A binder to this BolA family transcriptional regulator has to satisfy a chemically mixed site. A helix presents aromatic and aliphatic side chains beside polar and charged ones, and the neighbouring loop and strand expose backbone groups that need hydrogen-bond partners once water is displaced. The binder is a nanobody, and numbering runs sequentially along each chain. Nothing here has been assayed: all structures and effects on binding are model predictions.

Target sequence: MEQHHLRKSIGQIEETLKRGLEVHFLEIEDQGHLHAEHKPAKEGKLHLKMLVISDEFLDLNQIERHQKVYFILKEFLADKLHALSLETYTVSEYKSR

Starting nanobody, the first working design: QVQLVETGGGLVQPGGSLRLSCTASGFTFEDSFMNWVRQAPGKGLEWLSLIFGYQNVTSYADSVKGRFTISRDNAKNTLYLQMNSLQPDDTAVYFCARTSLLDFDLDSLSFDHWGQGTQVTVSS

A model of the two together, with the target as the first chain:
């Protein structure tokens, strides 16, 4: 079932990110419904929005934070994961937002 | 200033091969995600392949998997696309493009820099 396969892949992505990064909080939103009119979304590719809270982002700018996440998830990028939108914070940044 | 320049296009017979090059300047090439994209006559843009800054991480659209090979030479700041078993449906303008680090989206082709393109024509 397409939905079961997608949830399994999201679980693999979450596990991989948590192995490579000390995550305080992670929220993953499947945005596949927003891309359903595009052929790749209809063929079981993932389109995710992620909120990632980690103090490993301390002293990193937004591009450096994205590079860190992309490097951890590199085996998924362009394979199963066709779009990834990131919101990244340290713990203190998130609390004072 | 970031520049991407494609070369190597041309006319090739069905079943033939062609290698495209994309010479990059103005950024740290080895740290980049690089892509090939094509646009067939009268059609939209189609993402074909990605190579991550490390040479062993590549991905391909199903339409070209097994026939096309993306590679890079970081010493020459050059991205390559080896195209084998070419068919008339592969006729297109081929672009190299750099992935945005702010917004990764292959479906919307969220790339922050594009080359001018090189024409590939597969015809008898």
């Amino acid at each position: 079932m397409e939905q079961h396969h997608l949830r399994k892949s999201i679980g693999q992505i979450e596990e991989t990110l948590k192995r490579g990064l000390e995550v305080h909080f992670l929220e993953i939103e499947d945005q596949g419904h927003l891309h359903a009119e595009h052929k790749p979304a209809k063929e079981g590719k993932l389109h995710l929005k992620m909120l990632v809270i980690s103090d490993e982002f301390l002293d990193l700018n937004q591009i450096e934070r994205h590079q860190k996440v992309y490097f951890i998830l590199k085996e998924f990028l362009a394979d199963k994961l066709h779009a990834l939108s990131l919101e990244t914070y340290t713990v203190s940044e998130y609390k004072s937002r | 200033q970031v520049q991407l320049v494609e070369t190597g296009g041309g006319l090739v017979q069905p079943g033939g091969s062609l290698r495209l090059s994309c010479t990059a300047s103005g950024f740290t090439f080895e740290d980049s995600f690089m892509n090939w994209v094509r646009q067939a006559p009268g059609k939209g843009l189609e993402w074909l392949s990605l190579i991550f800054g490390y040479q062993n991480v590549t991905s391909y659209a199903d339409s070209v998997k097994g026939r096309f090979t993306i590679s890079r030479d970081n010493a020459k700041n050059t991205l390559y696309l080896q195209m084998n078993s070419l068919q008339p449906d592969d006729t297109a303008v081929y672009f190299c493009a750099r992935t945005s680090l702010l917004d990764f989206d292959l479906d919307s082709l969220s790339f922050d820099h594009w080359g001018q393109g090189t024409q590939v024509t597969v015809s008898s």

The first design makes Asp107Arg in CDR3, where the aspartate hydrogen-bonds to target His47 and His82. With it installed, the nanobody is predicted to be a far inferior binder. No reliable pose emerges, but a long cation is probably a poor substitute for a short acceptor beside these histidines.

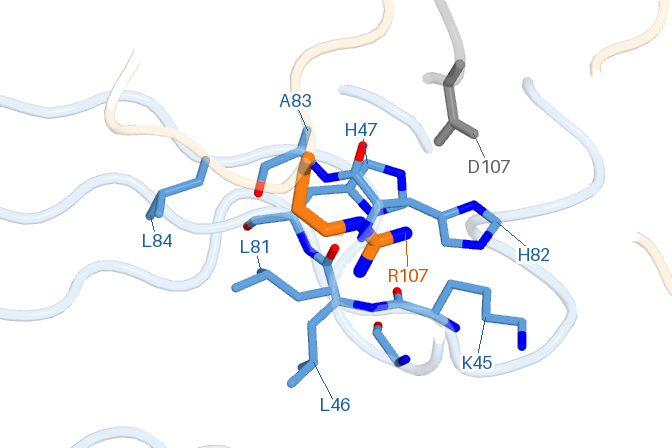
Asp107Arg near target His47 and His82, with the old side chain gray, the new one orange and target residues blue. Only one of the repeated predictions is pictured each time, with dashes for its possible hydrogen bonds; some don't hold up in repeat predictions, and the text doesn't count them.

Asp105Leu replaces a CDR3 residue resting against target Ala83. Judged against the working design, it confers diminished predicted binding. The complex is too uncertain to show why a greasier side chain does not help.

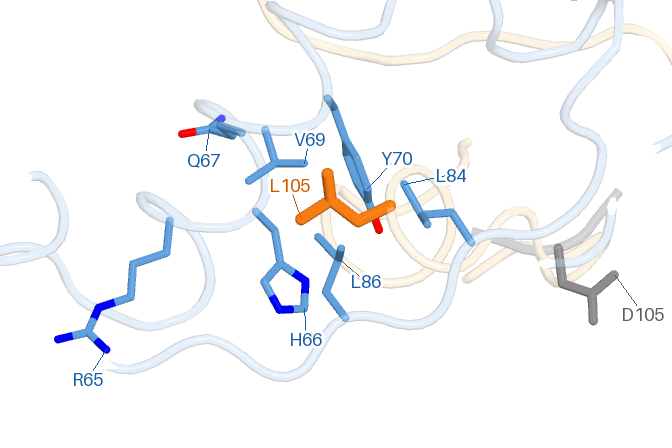
Asp105Leu with target His66, Tyr70 and Leu84.

Asp105Phe puts an aromatic ring at the same contact with target Ala83. The variant's modelled grip loosens sharply. Its placement is unresolved, but together with the leucine result it suggests that this position disfavors hydrophobic bulk.

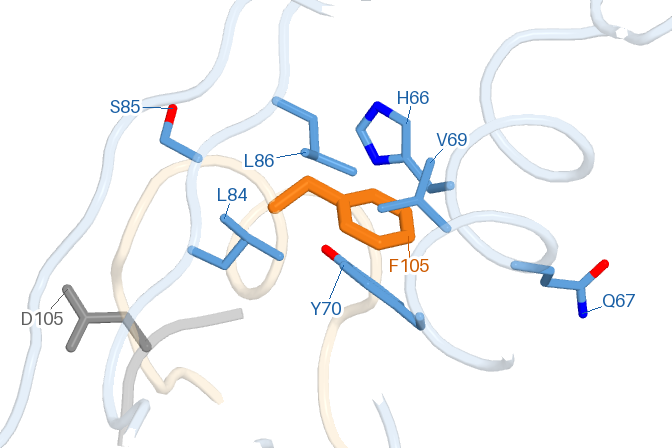
Asp105Phe with target Tyr70, Leu84 and Ser85.

Leu50Ala/Phe52Glu alters CDR2, where Leu50 touches target Ala78 and Phe52 lies against target Phe71 and Lys74. Once these replacements are made, the binder is expected to grip far more loosely. No dependable structure results. Lost hydrophobic surface is a plausible cause, though neither replacement is tested alone.

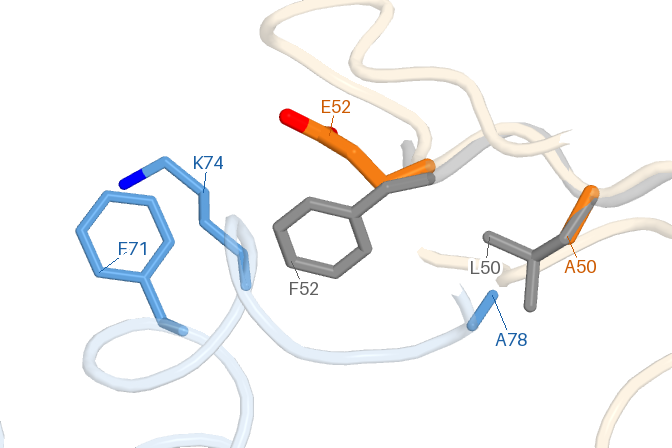
Leu50Ala/Phe52Glu with target Phe71, Lys74 and Ala78.

Phe52Leu/Ser59Phe/Asp105Pro changes that same ring, a CDR2 serine hydrogen-bonded to the backbone of target Ala78, and the aspartate beside target Ala83. Predicted binding worsens greatly, leaving no clear pose. The lost hydroxyl, the lost ring or the proline's constraint on CDR3 could each contribute.

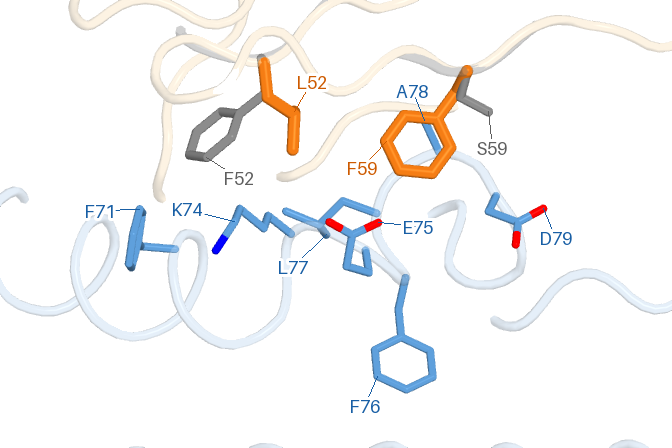
Phe52Leu and Ser59Phe with target Phe71, Lys74 and Ala78.

Ser100Leu/Phe104Met lies in CDR3. Ser100 only grazes target Tyr70, whereas Phe104 nestles among target Tyr70, Leu77, His82 and Ala83 and pairs its backbone with target Leu84. The predicted effect on binding is a large reduction. The new contacts are uncertain, but flexible methionine may fill this hollow less well than a flat ring.

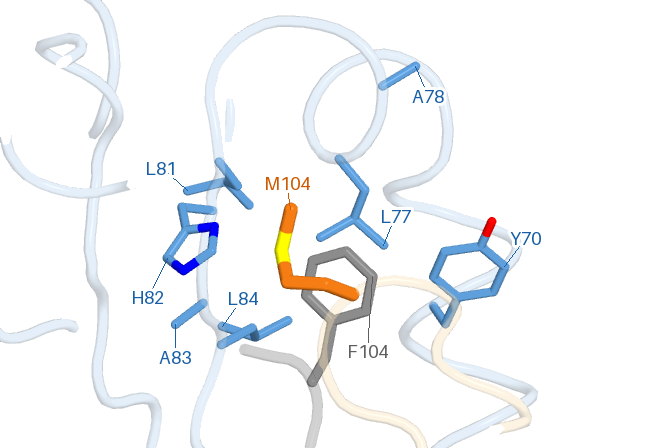
Phe104Met with target Tyr70, Leu77 and His82.

Leu102Gly/Phe104Leu/Ser110Val replaces the same phenylalanine, a leucine that brushes target Ile63, His66 and Tyr70, and a CDR3 serine with no lasting contact. With these installed, the nanobody is predicted to be an inferior binder, and it cannot be placed reliably. Losing the ring may again matter, as may the added flexibility of glycine.

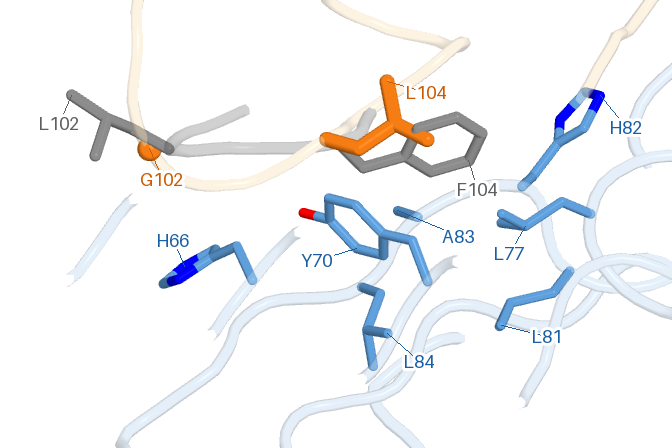
Leu102Gly and Phe104Leu with target His66, Tyr70 and Leu77.

Phe33His/Leu101Phe/Asp105Glu spans two loops. Phe33 in CDR1 touches target Tyr70 and Leu77. In CDR3, Leu101 lies along target Ile63, Gln67 and Tyr70, its backbone bonded to the helix, and Asp105 meets target Ala83. Against the working design, the set confers greatly diminished computed binding. With no trustworthy pose, added polarity at 33 and crowding at 101 or 105 remain guesses.

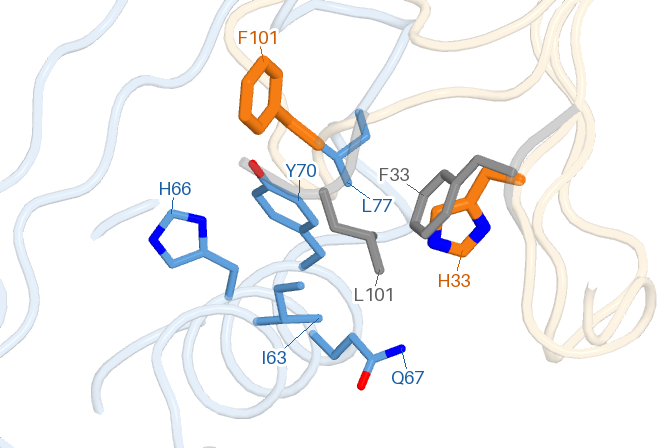
Phe33His and Leu101Phe with target Ile63, Gln67, Tyr70 and Leu77.

Phe52Val/Tyr54Pro/Leu102Ile removes two CDR2 rings that touch target Phe71 and reshapes the lightly engaged Leu102. The modelled grip neither tightens nor loosens appreciably. Val52 only skims target Lys74, but Pro54 still meets target Phe71, and Ile102 contacts target Gln62 and Ile63 while its backbone bonds to target His66. These gains, with new contacts from binder Gln55 and Val57, may offset the losses. The starting nanobody remains the working design.

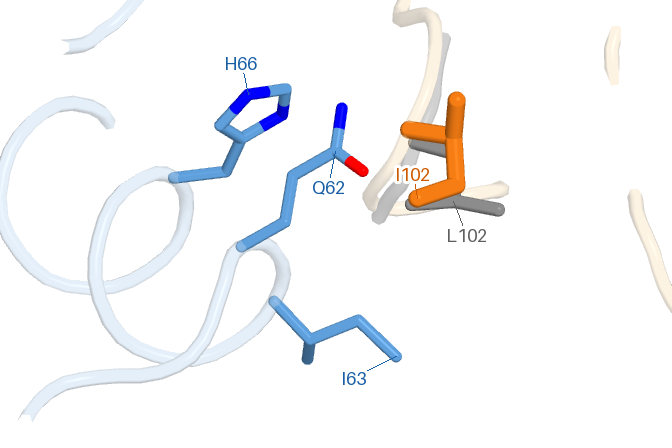
Leu102Ile with target Gln62, Ile63 and His66.

Leu106Gly strips the side chain from a CDR3 residue that touches target Ala78 and pairs its backbone with target His82. Once it is made, the binder is expected to hold on far more loosely. No settled pose is found. Glycine probably sacrifices both the packing and the stiffness that supports backbone pairing.

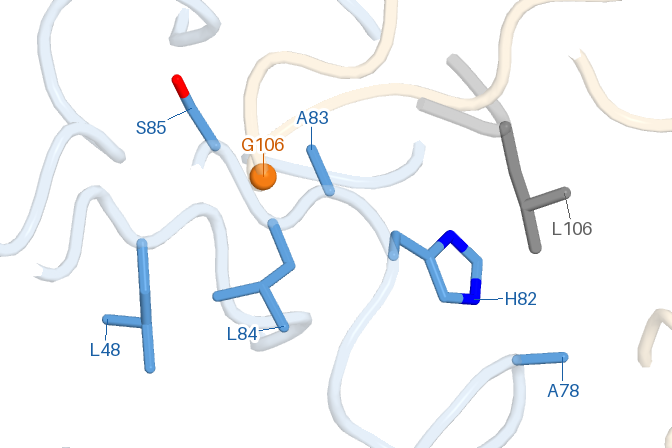
Leu106Gly with target Ala78, His82 and Ala83.

Gln55Glu adds a charge at a CDR2 position with no persistent target contact. Predicted binding improves. Glu55 lies against target Lys74 and forms a salt bridge with it, which apparently outweighs the nearby negative charge of target Glu75. Binder Val57 gives up its contact with that lysine, while binder Leu102 gains one with target Ile63. This becomes the working design.

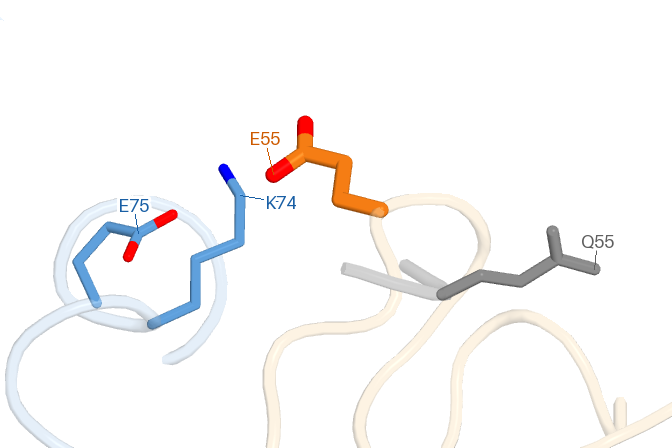
Gln55Glu with target Lys74 and Glu75.

Thr58Tyr/Leu102Gln/Leu106Ser comes next. Thr58 in CDR2 scarcely reaches target Ala78, Leu102 now rests on target Gln62 and Ile63, and Leu106 both touches and backbone-pairs with target His82. The computed effect is a large reduction in binding, with no interpretable pose. The result fits a need for leucine at 106, although the other replacements may share the blame.

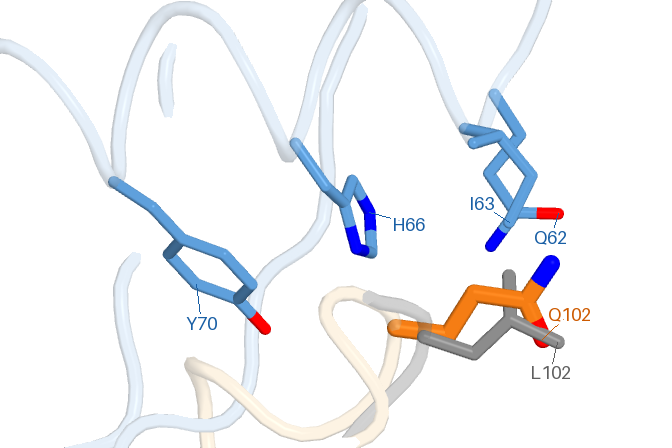
Leu102Gln with target Gln62, Ile63 and His66.

Asp31Trp/Val57Glu changes a CDR1 residue at the fringe of target Gln67 and a CDR2 valine against target Ala78. With the pair installed, the nanobody is predicted to be a much poorer binder. Its position is uncertain. Another acid near target Glu75 might be repelled, or the tryptophan might not fit.

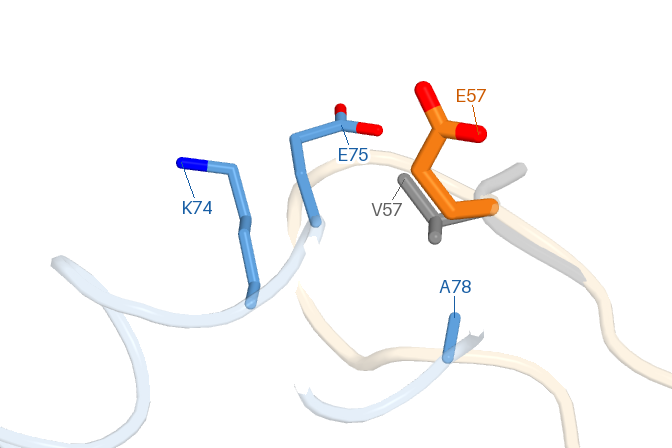
Val57Glu with target Lys74, Glu75 and Ala78.

Leu102Ala/Ser108Pro trims the leucine on target Gln62 and Ile63 and replaces a CDR3 serine that has no stable contact. Judged against the working design, it confers improved predicted binding. The Ala102 backbone hydrogen-bonds to target His66 and Tyr70, while binder Leu101 loses its hold on those residues and bonds to target Gln67. Pro108 stays off the target. A smaller side chain may let the loop reseat, and proline may stiffen it, but their shares cannot be separated. Both are carried forward.

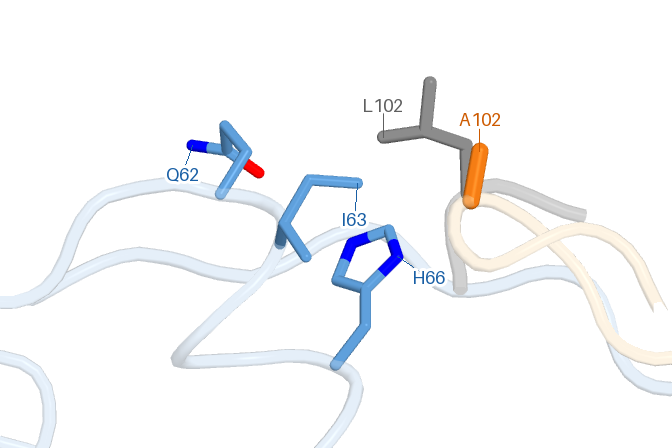
Leu102Ala with target Gln62, Ile63 and His66.

Asp103Thr/Leu109Gly stays in CDR3. Asp103 lightly brushes target Tyr70 and Leu84 through Leu86, and Leu109 has no regular partner on the target. The variant's predicted grip is about the same. The Thr103 backbone bonds to target Tyr70, but binder Leu101 loses its bond to target Gln67, perhaps an even trade. The pair is not kept.

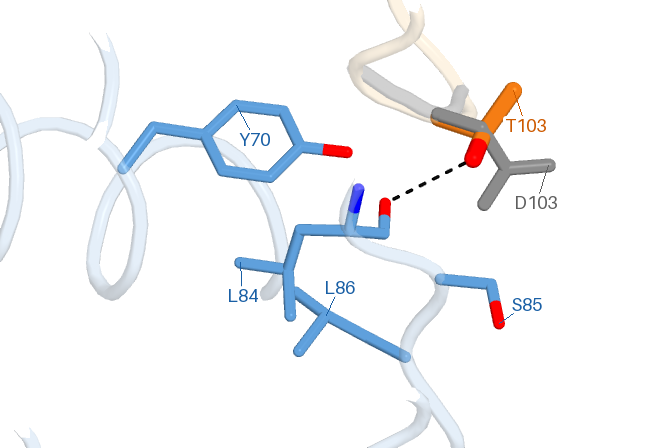
Asp103Thr with target Tyr70, Leu84, Ser85 and Leu86.

Tyr54Lys/Thr99Arg/Asp103Thr combines that threonine with two cations, one replacing the tyrosine on target Phe71 and the other at a CDR3 position without steady contact. Once these are made, the binder is expected to grip more tightly than the working design. Thr103 bonds through its backbone to target Tyr70 and touches target Ser85, while neither cation engages the target consistently. The pose shifts: binder Phe33 and Phe52 move onto target Tyr70, and framework Trp47 reaches target Ala78. This repacking may explain the gain, but no single replacement can be credited. All three enter the working design.

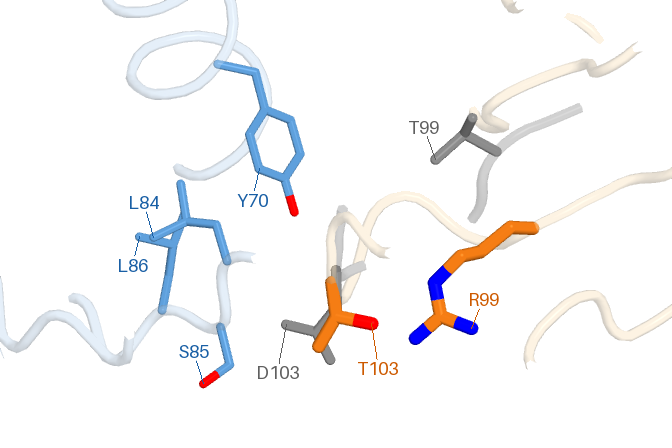
Thr99Arg and Asp103Thr with target Tyr70, Leu84 and Ser85.

Phe52Ile/Phe104Tyr alters two rings. Phe52 now touches target Tyr70 and Leu77, and Phe104 sits between those residues and the target stretch from Leu81 to Leu84. Modelled binding worsens greatly. Tyr104 keeps the ring's contacts and adds a hydrogen bond to the backbone of target Ala78, but Ile52 no longer reaches target Leu77, and binder Leu101 comes away from target Gln67 and Tyr70. The new bond probably fails to repay the lost packing and the cost of burying a hydroxyl.

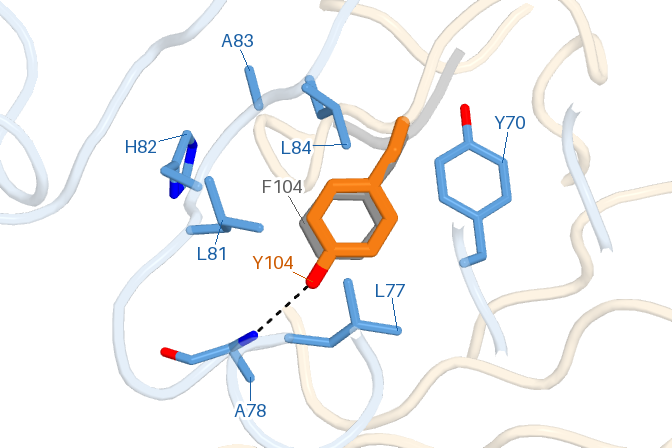
Phe104Tyr with target Tyr70, Leu77, Ala78 and Leu84.

Phe52Ala/Ser59Phe removes the CDR2 ring from target Tyr70 and Leu77 and replaces the serine now bonded to that leucine's backbone. The predicted effect on binding is a large reduction. No credible pose remains, plausibly because alanine leaves a gap while phenylalanine puts bulk where a small hydrogen-bond donor sat.

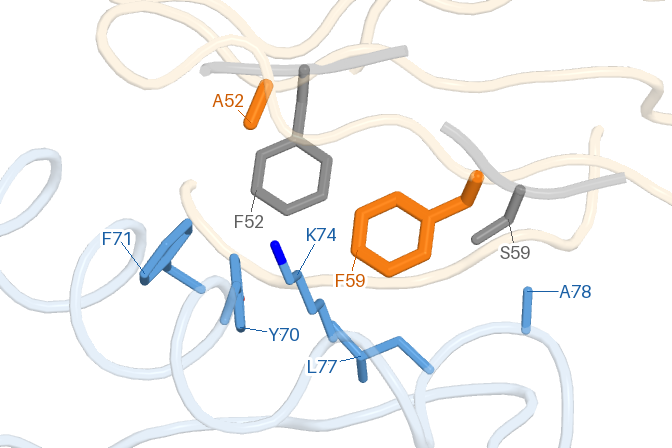
Phe52Ala/Ser59Phe with target Tyr70, Leu77 and Ala78.

The best design overall is Tyr54Lys/Gln55Glu/Thr99Arg/Leu102Ala/Asp103Thr/Ser108Pro. It is predicted to bind far better than the starting nanobody, with moderate confidence in the modelled interface.

Final sequence: QVQLVETGGGLVQPGGSLRLSCTASGFTFEDSFMNWVRQAPGKGLEWLSLIFGKENVTSYADSVKGRFTISRDNAKNTLYLQMNSLQPDDTAVYFCARRSLATFDLDPLSFDHWGQGTQVTVSS

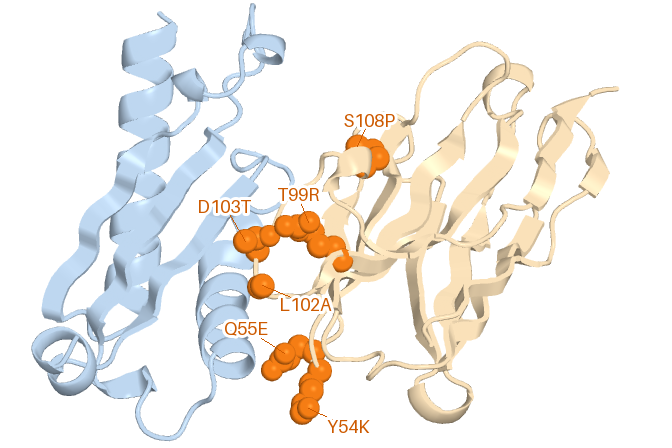
The whole final complex, with the target pale blue, the binder pale orange and side chains that differ from the start as orange spheres.

The predictions favor a binder whose CDR3 combines hydrophobic packing with backbone hydrogen bonds. Binder Phe104 fills the hollow by target Tyr70 and Leu77, and binder Leu106 covers target Ala78, while their backbones pair with target Leu84 and His82 respectively. Binder Leu101 lies along the helix, and the backbone of residues 101 to 103 engages target His66 and Tyr70. Small side chains at 102 and 103 and proline at 108 suit this arrangement, though each was tested only in combination, as were the cations at 54 and 99.

Around that core, the predictions favor phenylalanine at binder positions 33 and 52, a small hydrophobe at 57 and serine at 59, although valine at 52 is tolerated in one combination. Glutamate at 55 helps on its own, but in the final pose it rests on target Phe71, so its earlier salt bridge should not be assumed to persist. The single replacements to avoid are arginine for Asp107, large hydrophobes for Asp105 and glycine for Leu106. The evidence is less direct for replacing Phe104 or putting a ring at 59, but every design that does either is predicted to bind more weakly.